The target is a phage repressor protein: MVVNTQKLKGKIVEKNTTQENVAKLCGMDRTTFYRKMKKGGDDFTIGEIHSMVSGIPLTKDEAMEIFF

The starting binder is a nanobody, with residues numbered sequentially along the chain: DVQLVESGGGLVQAGGSLRVSCAASGRTIDDLKIGWFRQAPGKEREFVAAILVRLDLSYYADSVKGRFTISRDSAKNTVYLQMNSLKPEDTAVYYCAAKDRSSGIRLRPNDRGAYWGQGTQVTVSS

Co-folded model of the target and the binder:
């Protein structure tokens, strides 16, 4: 399993939001979100992924492409 | 505080089908990622399939794609692995594993951060 962080960044822009707003959805500050992205996304928790899929939002297909 | 119990294993002829179950208690499966692993004698435990239950997102090892289907029944707090077109090389003990919301998404074959069931034996004869 490999997180496609480039595709995640693209969807954040496409959905007219920011990484800062997404970090807030996940209950983390922007610095923590950036660090997890820089590490390739392996440190995102299950709860954080639930929040991103519902809050950005991502479709099921988009979530599969990004996180699976 | 999450307990997992596998059931439904047995002996089946090659080409046959079998469904194994992973019943969870302690937490709703909707908050979990649940995966199936298997281990044949003398071999390393290997990934089979996993589901992020709330989102109904599932993925599979290449060796089982198209033959196995993971699914959930939240009312029974249970995840299933439907195994079709079984082959002798599918013979193994099948384990379920779970990680909760606060855990990282990655689920590894010998993950000490996961909750593990006791396993259920699946034997596929020629």
């Amino acid at each position: 399993m490999v997180v496609n962080t480039q595709k995640l960044k693209g969807k954040i822009v496409e959905k007219n939001t920011t990484q800062e707003n997404v970090a807030k959805l996940c209950g983390m500050d922007r610095t923590t979100f950036y660090r997890k992205m820089k590490k390739g996304g392996d440190d995102f928790t299950i709860g954080e992924i639930h929040s991103m899929v519902s809050g950005i939002p991502l479709t099921k297909d988009e979530a599969m492409e990004i996180f699976f | 505080d999450v307990q997992l119990v596998e059931s439904g294993g047995g002996l089946v002829q090659a080409g046959g089908s079998l469904r194994v179950s992973c019943a969870a208690s302690g937490r709703t499966i909707d908050d979990l990622k649940i995966g199936w692993f298997r281990q044949a004698p003398g071999k390393e435990r290997e990934f089979v399939a996993a589901i992020l239950v709330r989102l109904d997102l599932s993925y599979y090892a290449d060796s089982v794609k198209g033959r196995f289907t993971i699914s959930r029944d939240s009312a029974k707090n249970t995840v299933y692995l439907q195994m079709n077109s079984l082959k002798p090389e599918d013979t193994a003990v099948y384990y379920c594993a779970a990680k909760d919301r606060s855990s990282g998404i990655r689920l590894r074959p010998n993950d000490r951060g996961a909750y593990w069931g006791q396993g259920t034996q699946v034997t596929v004869s020629s």

Every structure and binding outcome here was computed rather than measured.

## Trial 1: L57R + K99V

The thing to know about L57R + K99V is that it greatly weakened the predicted interaction. The binder's L57, in CDR2, had rested against the target's K60, M64 and F68, while K99 in CDR3 only grazed the target's I46. The variant could not be docked with confidence. A charged arginine may suit that largely greasy patch poorly, but either mutation could have been responsible.

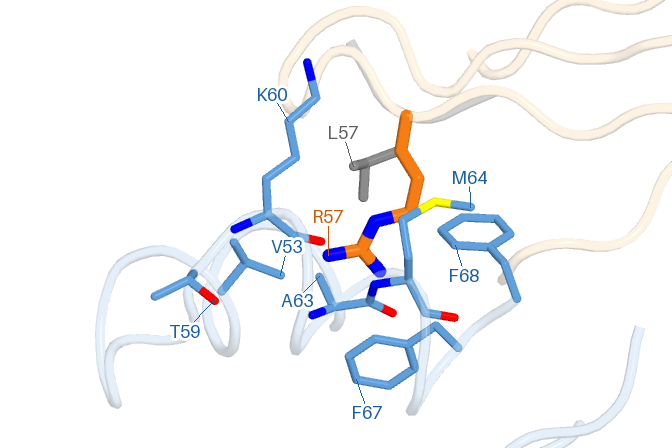
L57R laid onto the earlier pose near the target's K60, M64 and F68, with the old side chain gray, the new one orange and target residues blue. The close-ups each come from a single predicted structure, whose polar contacts are dashed; only those that persist from model to model count as bonds in the text.

## Trial 2: S58I

S58I was likely an improvement, and it became the current lead. Serine and isoleucine at this CDR2 position both merely brushed the target's M64, so direct contact did not explain the gain. The neighbors shifted instead: the binder's D56 now packed against the target's K60, L57 traded K60 for A63, and L52 left H50. The branched isoleucine may have changed how the loop sat.

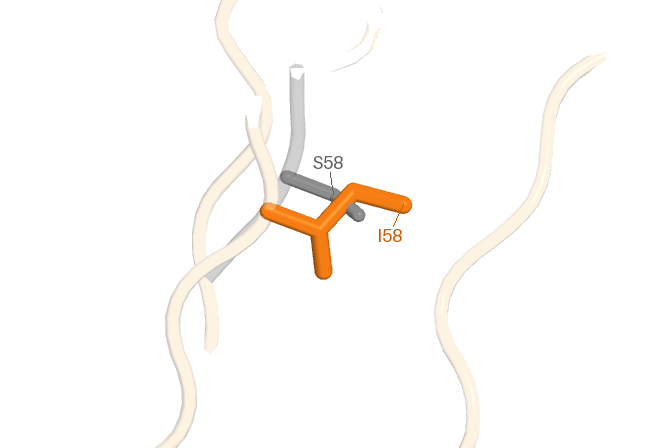
S58I, with no target residue close enough to be drawn.

## Trial 3: R101G

Carrying R101G, the binder formed a far weaker predicted interaction than the current lead. R101 in CDR3 had made backbone hydrogen bonds with the target's T45 and G47 and lay against G47. With glycine, no reliable pose emerged. Glycine keeps the backbone groups, so the arginine side chain may have been needed to hold them in place.

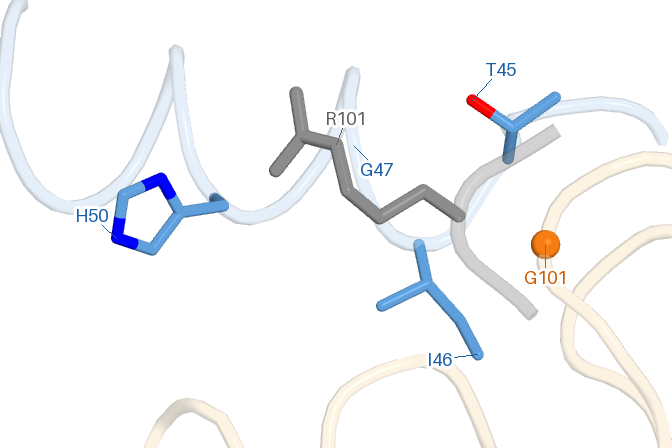
R101G beside the target's T45, I46, G47 and H50.

## Trial 4: L52G + S102R

Applied to this binder, L52G + S102R was predicted to be highly detrimental. L52 in CDR2 had leaned on the target's I46, while S102 in CDR3 scarcely reached T45. The variant had no dependable binding pose. Stripping away a hydrophobic contact is a plausible cause, though the added arginine could also have mattered.

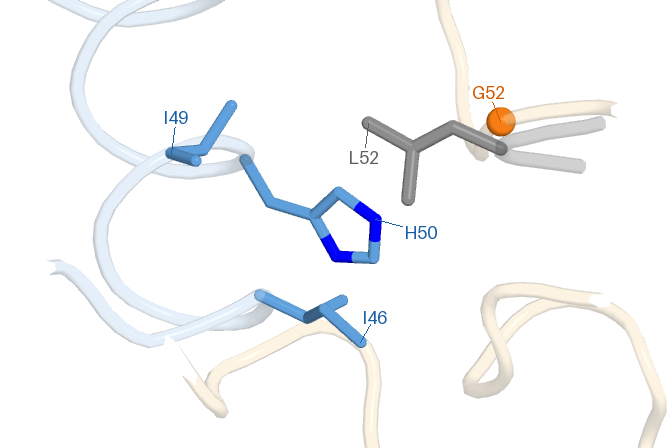
L52G laid onto the earlier pose near the target's I46, I49 and H50.

## Trial 5: G104S

With G104S, the predicted outcome was essentially no change, and the mutation was not kept. Serine, like glycine, only skimmed the target's D42, F44, T45 and I46. The binder's L57 regained contact with K60, to no clear benefit. This CDR3 position apparently had room for a small side chain.

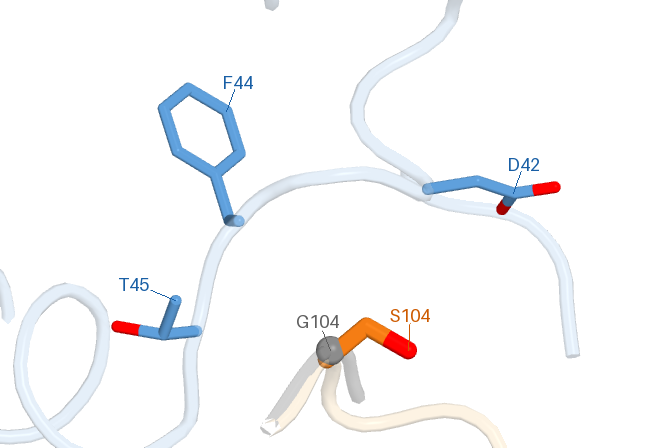
G104S beside the target's D42, F44 and T45.

## Trial 6: L57D

L57D sharply weakened the modelled interaction. The leucine had nestled against the target's A63 and M64, and the aspartate variant could not be placed reliably. Burying a charge against nonpolar side chains is costly, and the target's nearby K60 apparently offered too little compensation.

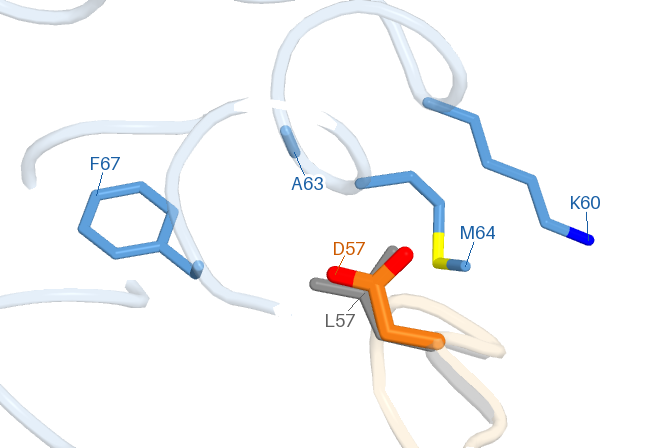
L57D laid onto the earlier pose near the target's K60, A63, M64 and F67.

## Trial 7: R106Y

R106Y was likely a major setback. R106 in CDR3 had formed a salt bridge with the target's D42, and with tyrosine the predicted pose became uncertain. An uncharged ring cannot replace that pairing, which suggests that the positive charge helped anchor the loop.

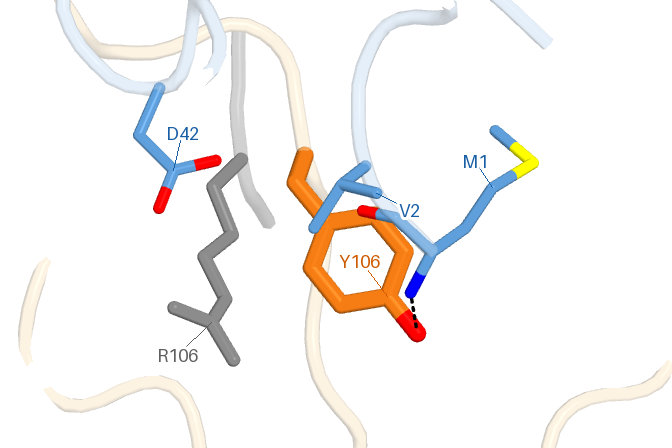
R106Y near the target's M1, V2 and D42.

## Trial 8: I58Y + R101Y

Carrying I58Y + R101Y, the binder was expected to hold the target far more weakly than the current lead did. The binder's Y58 just brushed M64, as isoleucine had. Y101 kept the backbone hydrogen bond with the target's G47 and packed against G47 and H50, but lost the bond to T45. That loss may have hurt, though the mutations' effects could not be separated.

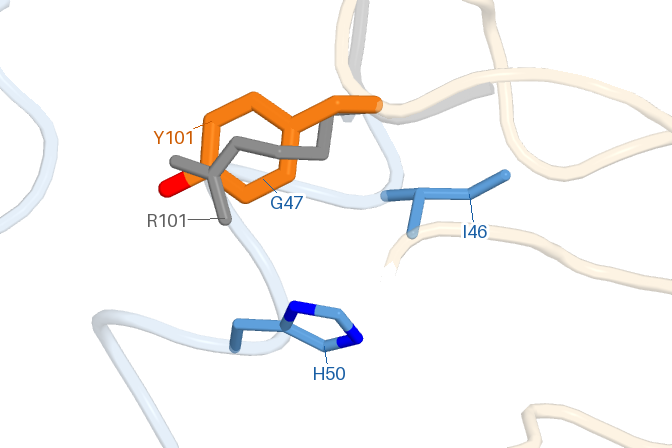
R101Y beside the target's I46, G47 and H50.

## Trial 9: R101A

R101A was predicted to be very harmful to binding. The arginine's contacts with the target's T45 and G47 gave way to an unreliable pose. Alanine is less flexible than glycine yet also failed, which points toward a need for the arginine side chain itself.

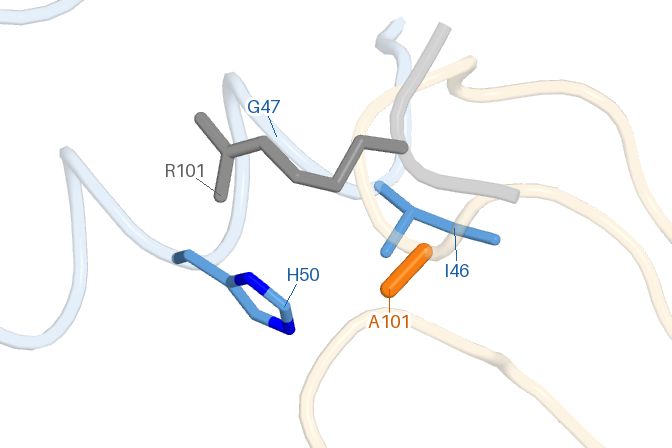
R101A laid onto the earlier pose near the target's I46, G47 and H50.

## Trial 10: L55I + L107T

The computed outcome of L55I + L107T was a steep decline. In CDR2, I55 touched the target's H50 and V53 just as leucine had, and position 107 in CDR3 had no consistent target contact before or after. Elsewhere, the binder's L52 lost the target's I46, while I105 picked up F68. These mutations may have disturbed the loops, but the contacts did not clearly account for so large a drop.

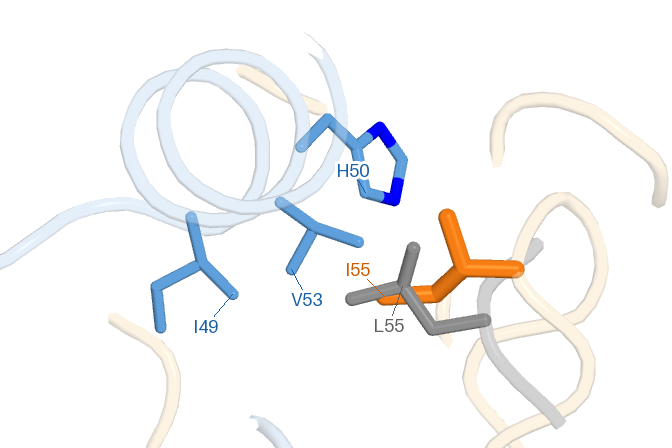
L55I near the target's I49, H50 and V53.

## Trial 11: L52Q + D56N

What L52Q + D56N did was weaken predicted binding severely. The binder's L52 had packed against the target's I46, and D56 had formed a salt bridge with K60. No trustworthy pose remained. Glutamine makes a hydrophobic contact polar and asparagine removes a complementary charge, so either could have done the damage.

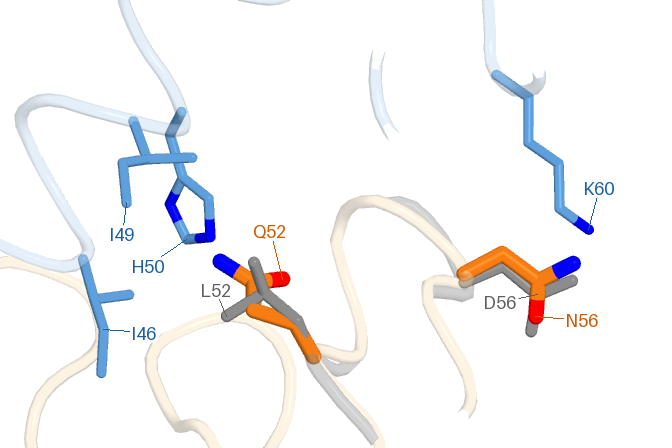
L52Q + D56N laid onto the earlier pose near the target's I46, I49, H50 and K60.

## Trial 12: L57T + I105L

L57T + I105L was likely a large step backward. The binder's L57 had covered the target's A63 and M64, while I105 in CDR3 had packed against I49 and made a backbone hydrogen bond with F44. The variant did not settle into a credible pose. Threonine is shorter and more polar than leucine, and leucine branches differently from isoleucine, so both contacts may have suffered.

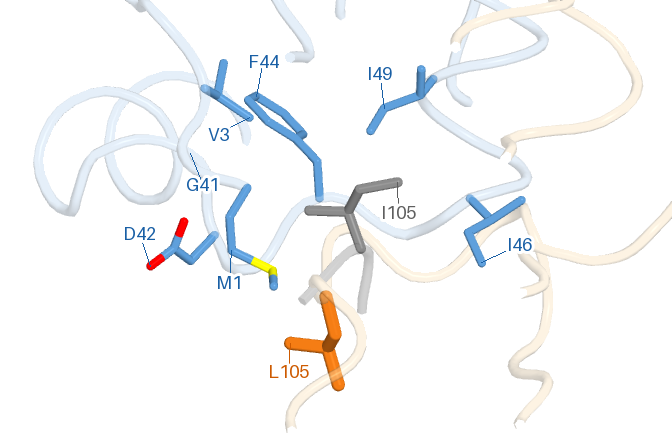
I105L laid onto the earlier pose near the target's F44, I46 and I49.

## Trial 13: S103T

Carrying S103T, the binder had a much weaker modelled interaction than the current lead. Threonine at this CDR3 position preserved serine's backbone hydrogen bond with the target's I46, so the contacts left the result unexplained. The extra methyl group may have been awkward so close to the target's backbone.

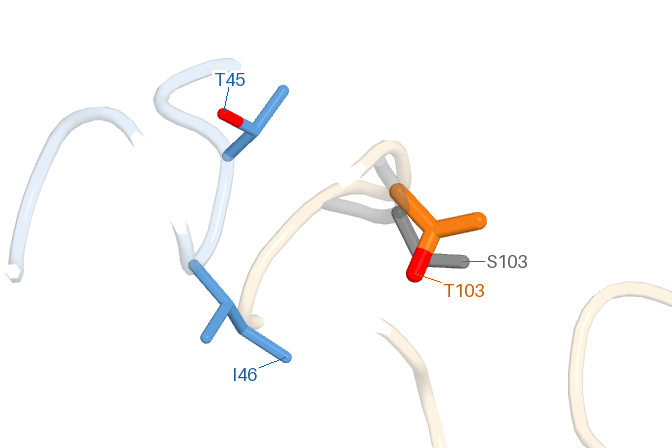
S103T beside the target's T45 and I46.

## Trial 14: Y59R

Y59R was predicted to be beneficial, and it joined S58I in the current lead. Y59 in CDR2 had packed against the target's F67 and F68 and hydrogen-bonded to the backbone of F67. Arginine still lay against F68 but bonded to that residue's backbone instead, while the binder's K33 lost contact with I46. F68 ends the target sequence shown, and a long, positive side chain may suit both its ring and the terminal carboxylate.

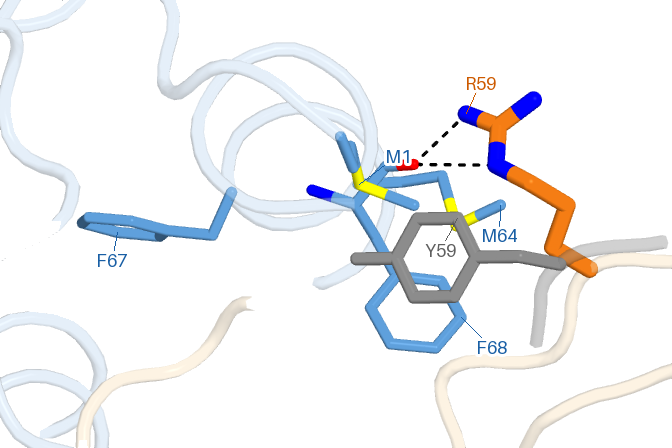
Y59R near the target's M1, M64, F67 and F68.

## Trial 15: K33L + G104S

With K33L + G104S, the predicted outcome was an improvement, and both mutations entered the current lead. In CDR1, K33 had been touching the target's F68, whereas leucine reached both I46 and F68. S104 remained at the fringe of the target's D42, F44, T45 and I46, and the binder's R101 gained a hydrogen bond to H50.

Replacing a charged side chain with a greasy one makes sense between two hydrophobic residues. G104S alone had been neutral, which hints that K33L mattered more, but that was on an earlier lead and K33L was never tried alone.

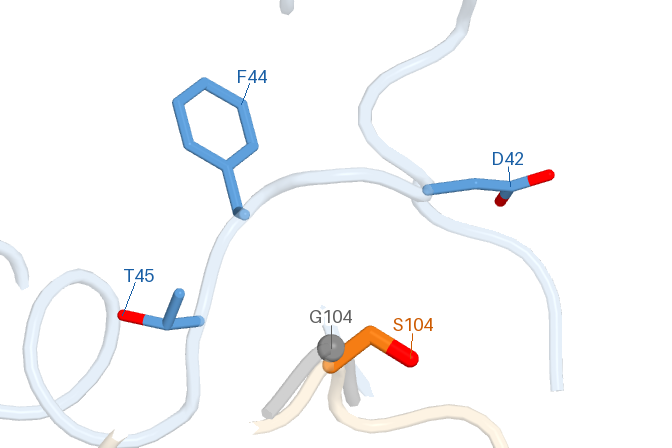
G104S beside the target's D42, F44 and T45.

## Trial 16: L57W

The thing to know about L57W is that it greatly reduced predicted binding. Leucine had contacted the target's A63, M64 and F68, and tryptophan added I49, V53, K60 and F67. However, the binder's L52 lost its packing against F68, as did D56 against K60. The bulky ring may have crowded its neighbors out of position. Together with the earlier variants, this suggested that size mattered here as well as hydrophobicity.

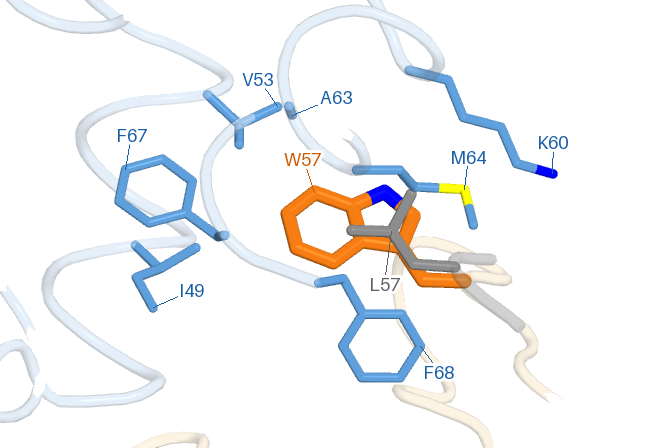
L57W among the target's I49, V53, K60, A63, M64, F67 and F68.

## Trial 17: S102Y

S102Y was likely a wash, and it was not carried forward. Tyrosine, like serine, hardly touched the target's T45. The binder's R101 lost its hydrogen bonds to H50 and to the backbone of I46 without a clear penalty, so those bonds may have been dispensable.

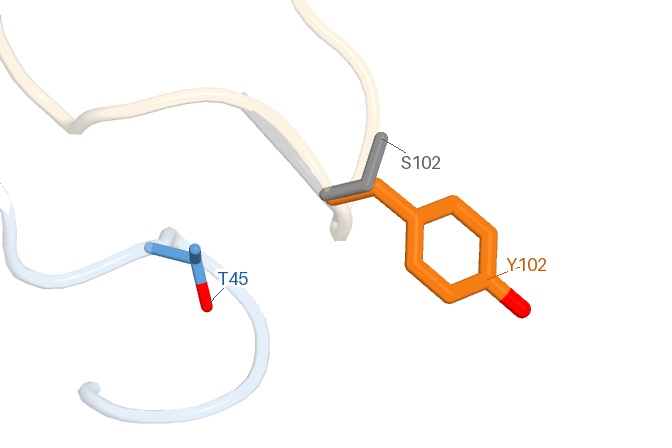
S102Y near the target's T45.

## What the target wants

The best design combined K33L, S58I, Y59R and G104S. It had a confidently modelled interface and was predicted to bind far better than the starting nanobody.

Its sequence was: DVQLVESGGGLVQAGGSLRVSCAASGRTIDDLLIGWFRQAPGKEREFVAAILVRLDLIRYADSVKGRFTISRDSAKNTVYLQMNSLKPEDTAVYYCAAKDRSSSIRLRPNDRGAYWGQGTQVTVSS

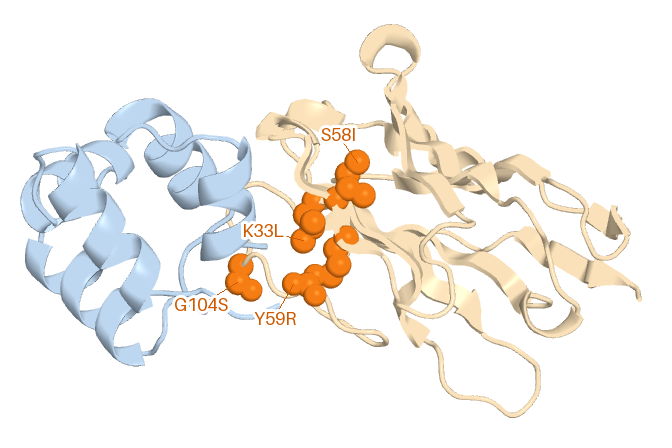
The final complex, with the target pale blue, the binder pale orange and the side chains that differ from the start as orange spheres.

The predictions favor medium-sized aliphatic side chains over the target's hydrophobic face. On the binder, L33 and L52 covered the target's I46 and F68, L55 met H50 and V53, L57 met A63, M64 and F68, and I105 met I49 and F68. Isoleucine was preferred to serine at binder position 58, probably for an indirect reason.

Around that core, the predictions favor well-placed polar partners: the binder's R106 for the target's D42, D56 for K60, and R59 for the backbone of F68. In CDR3, they favor keeping R101 and S103, which hydrogen-bonded to the target's backbone from T45 to G47. Binder positions 102 and 104 made little contact and tolerated tyrosine and serine, respectively.

The clearest things to avoid were aspartate or tryptophan at binder position 57, a small residue at 101, threonine at 103 and tyrosine in place of R106. Changes at 52, 55, 56 and 105 also fared badly, though only alongside other mutations. Overall, the models favor a snug fit with matched charges over simply touching more of the target.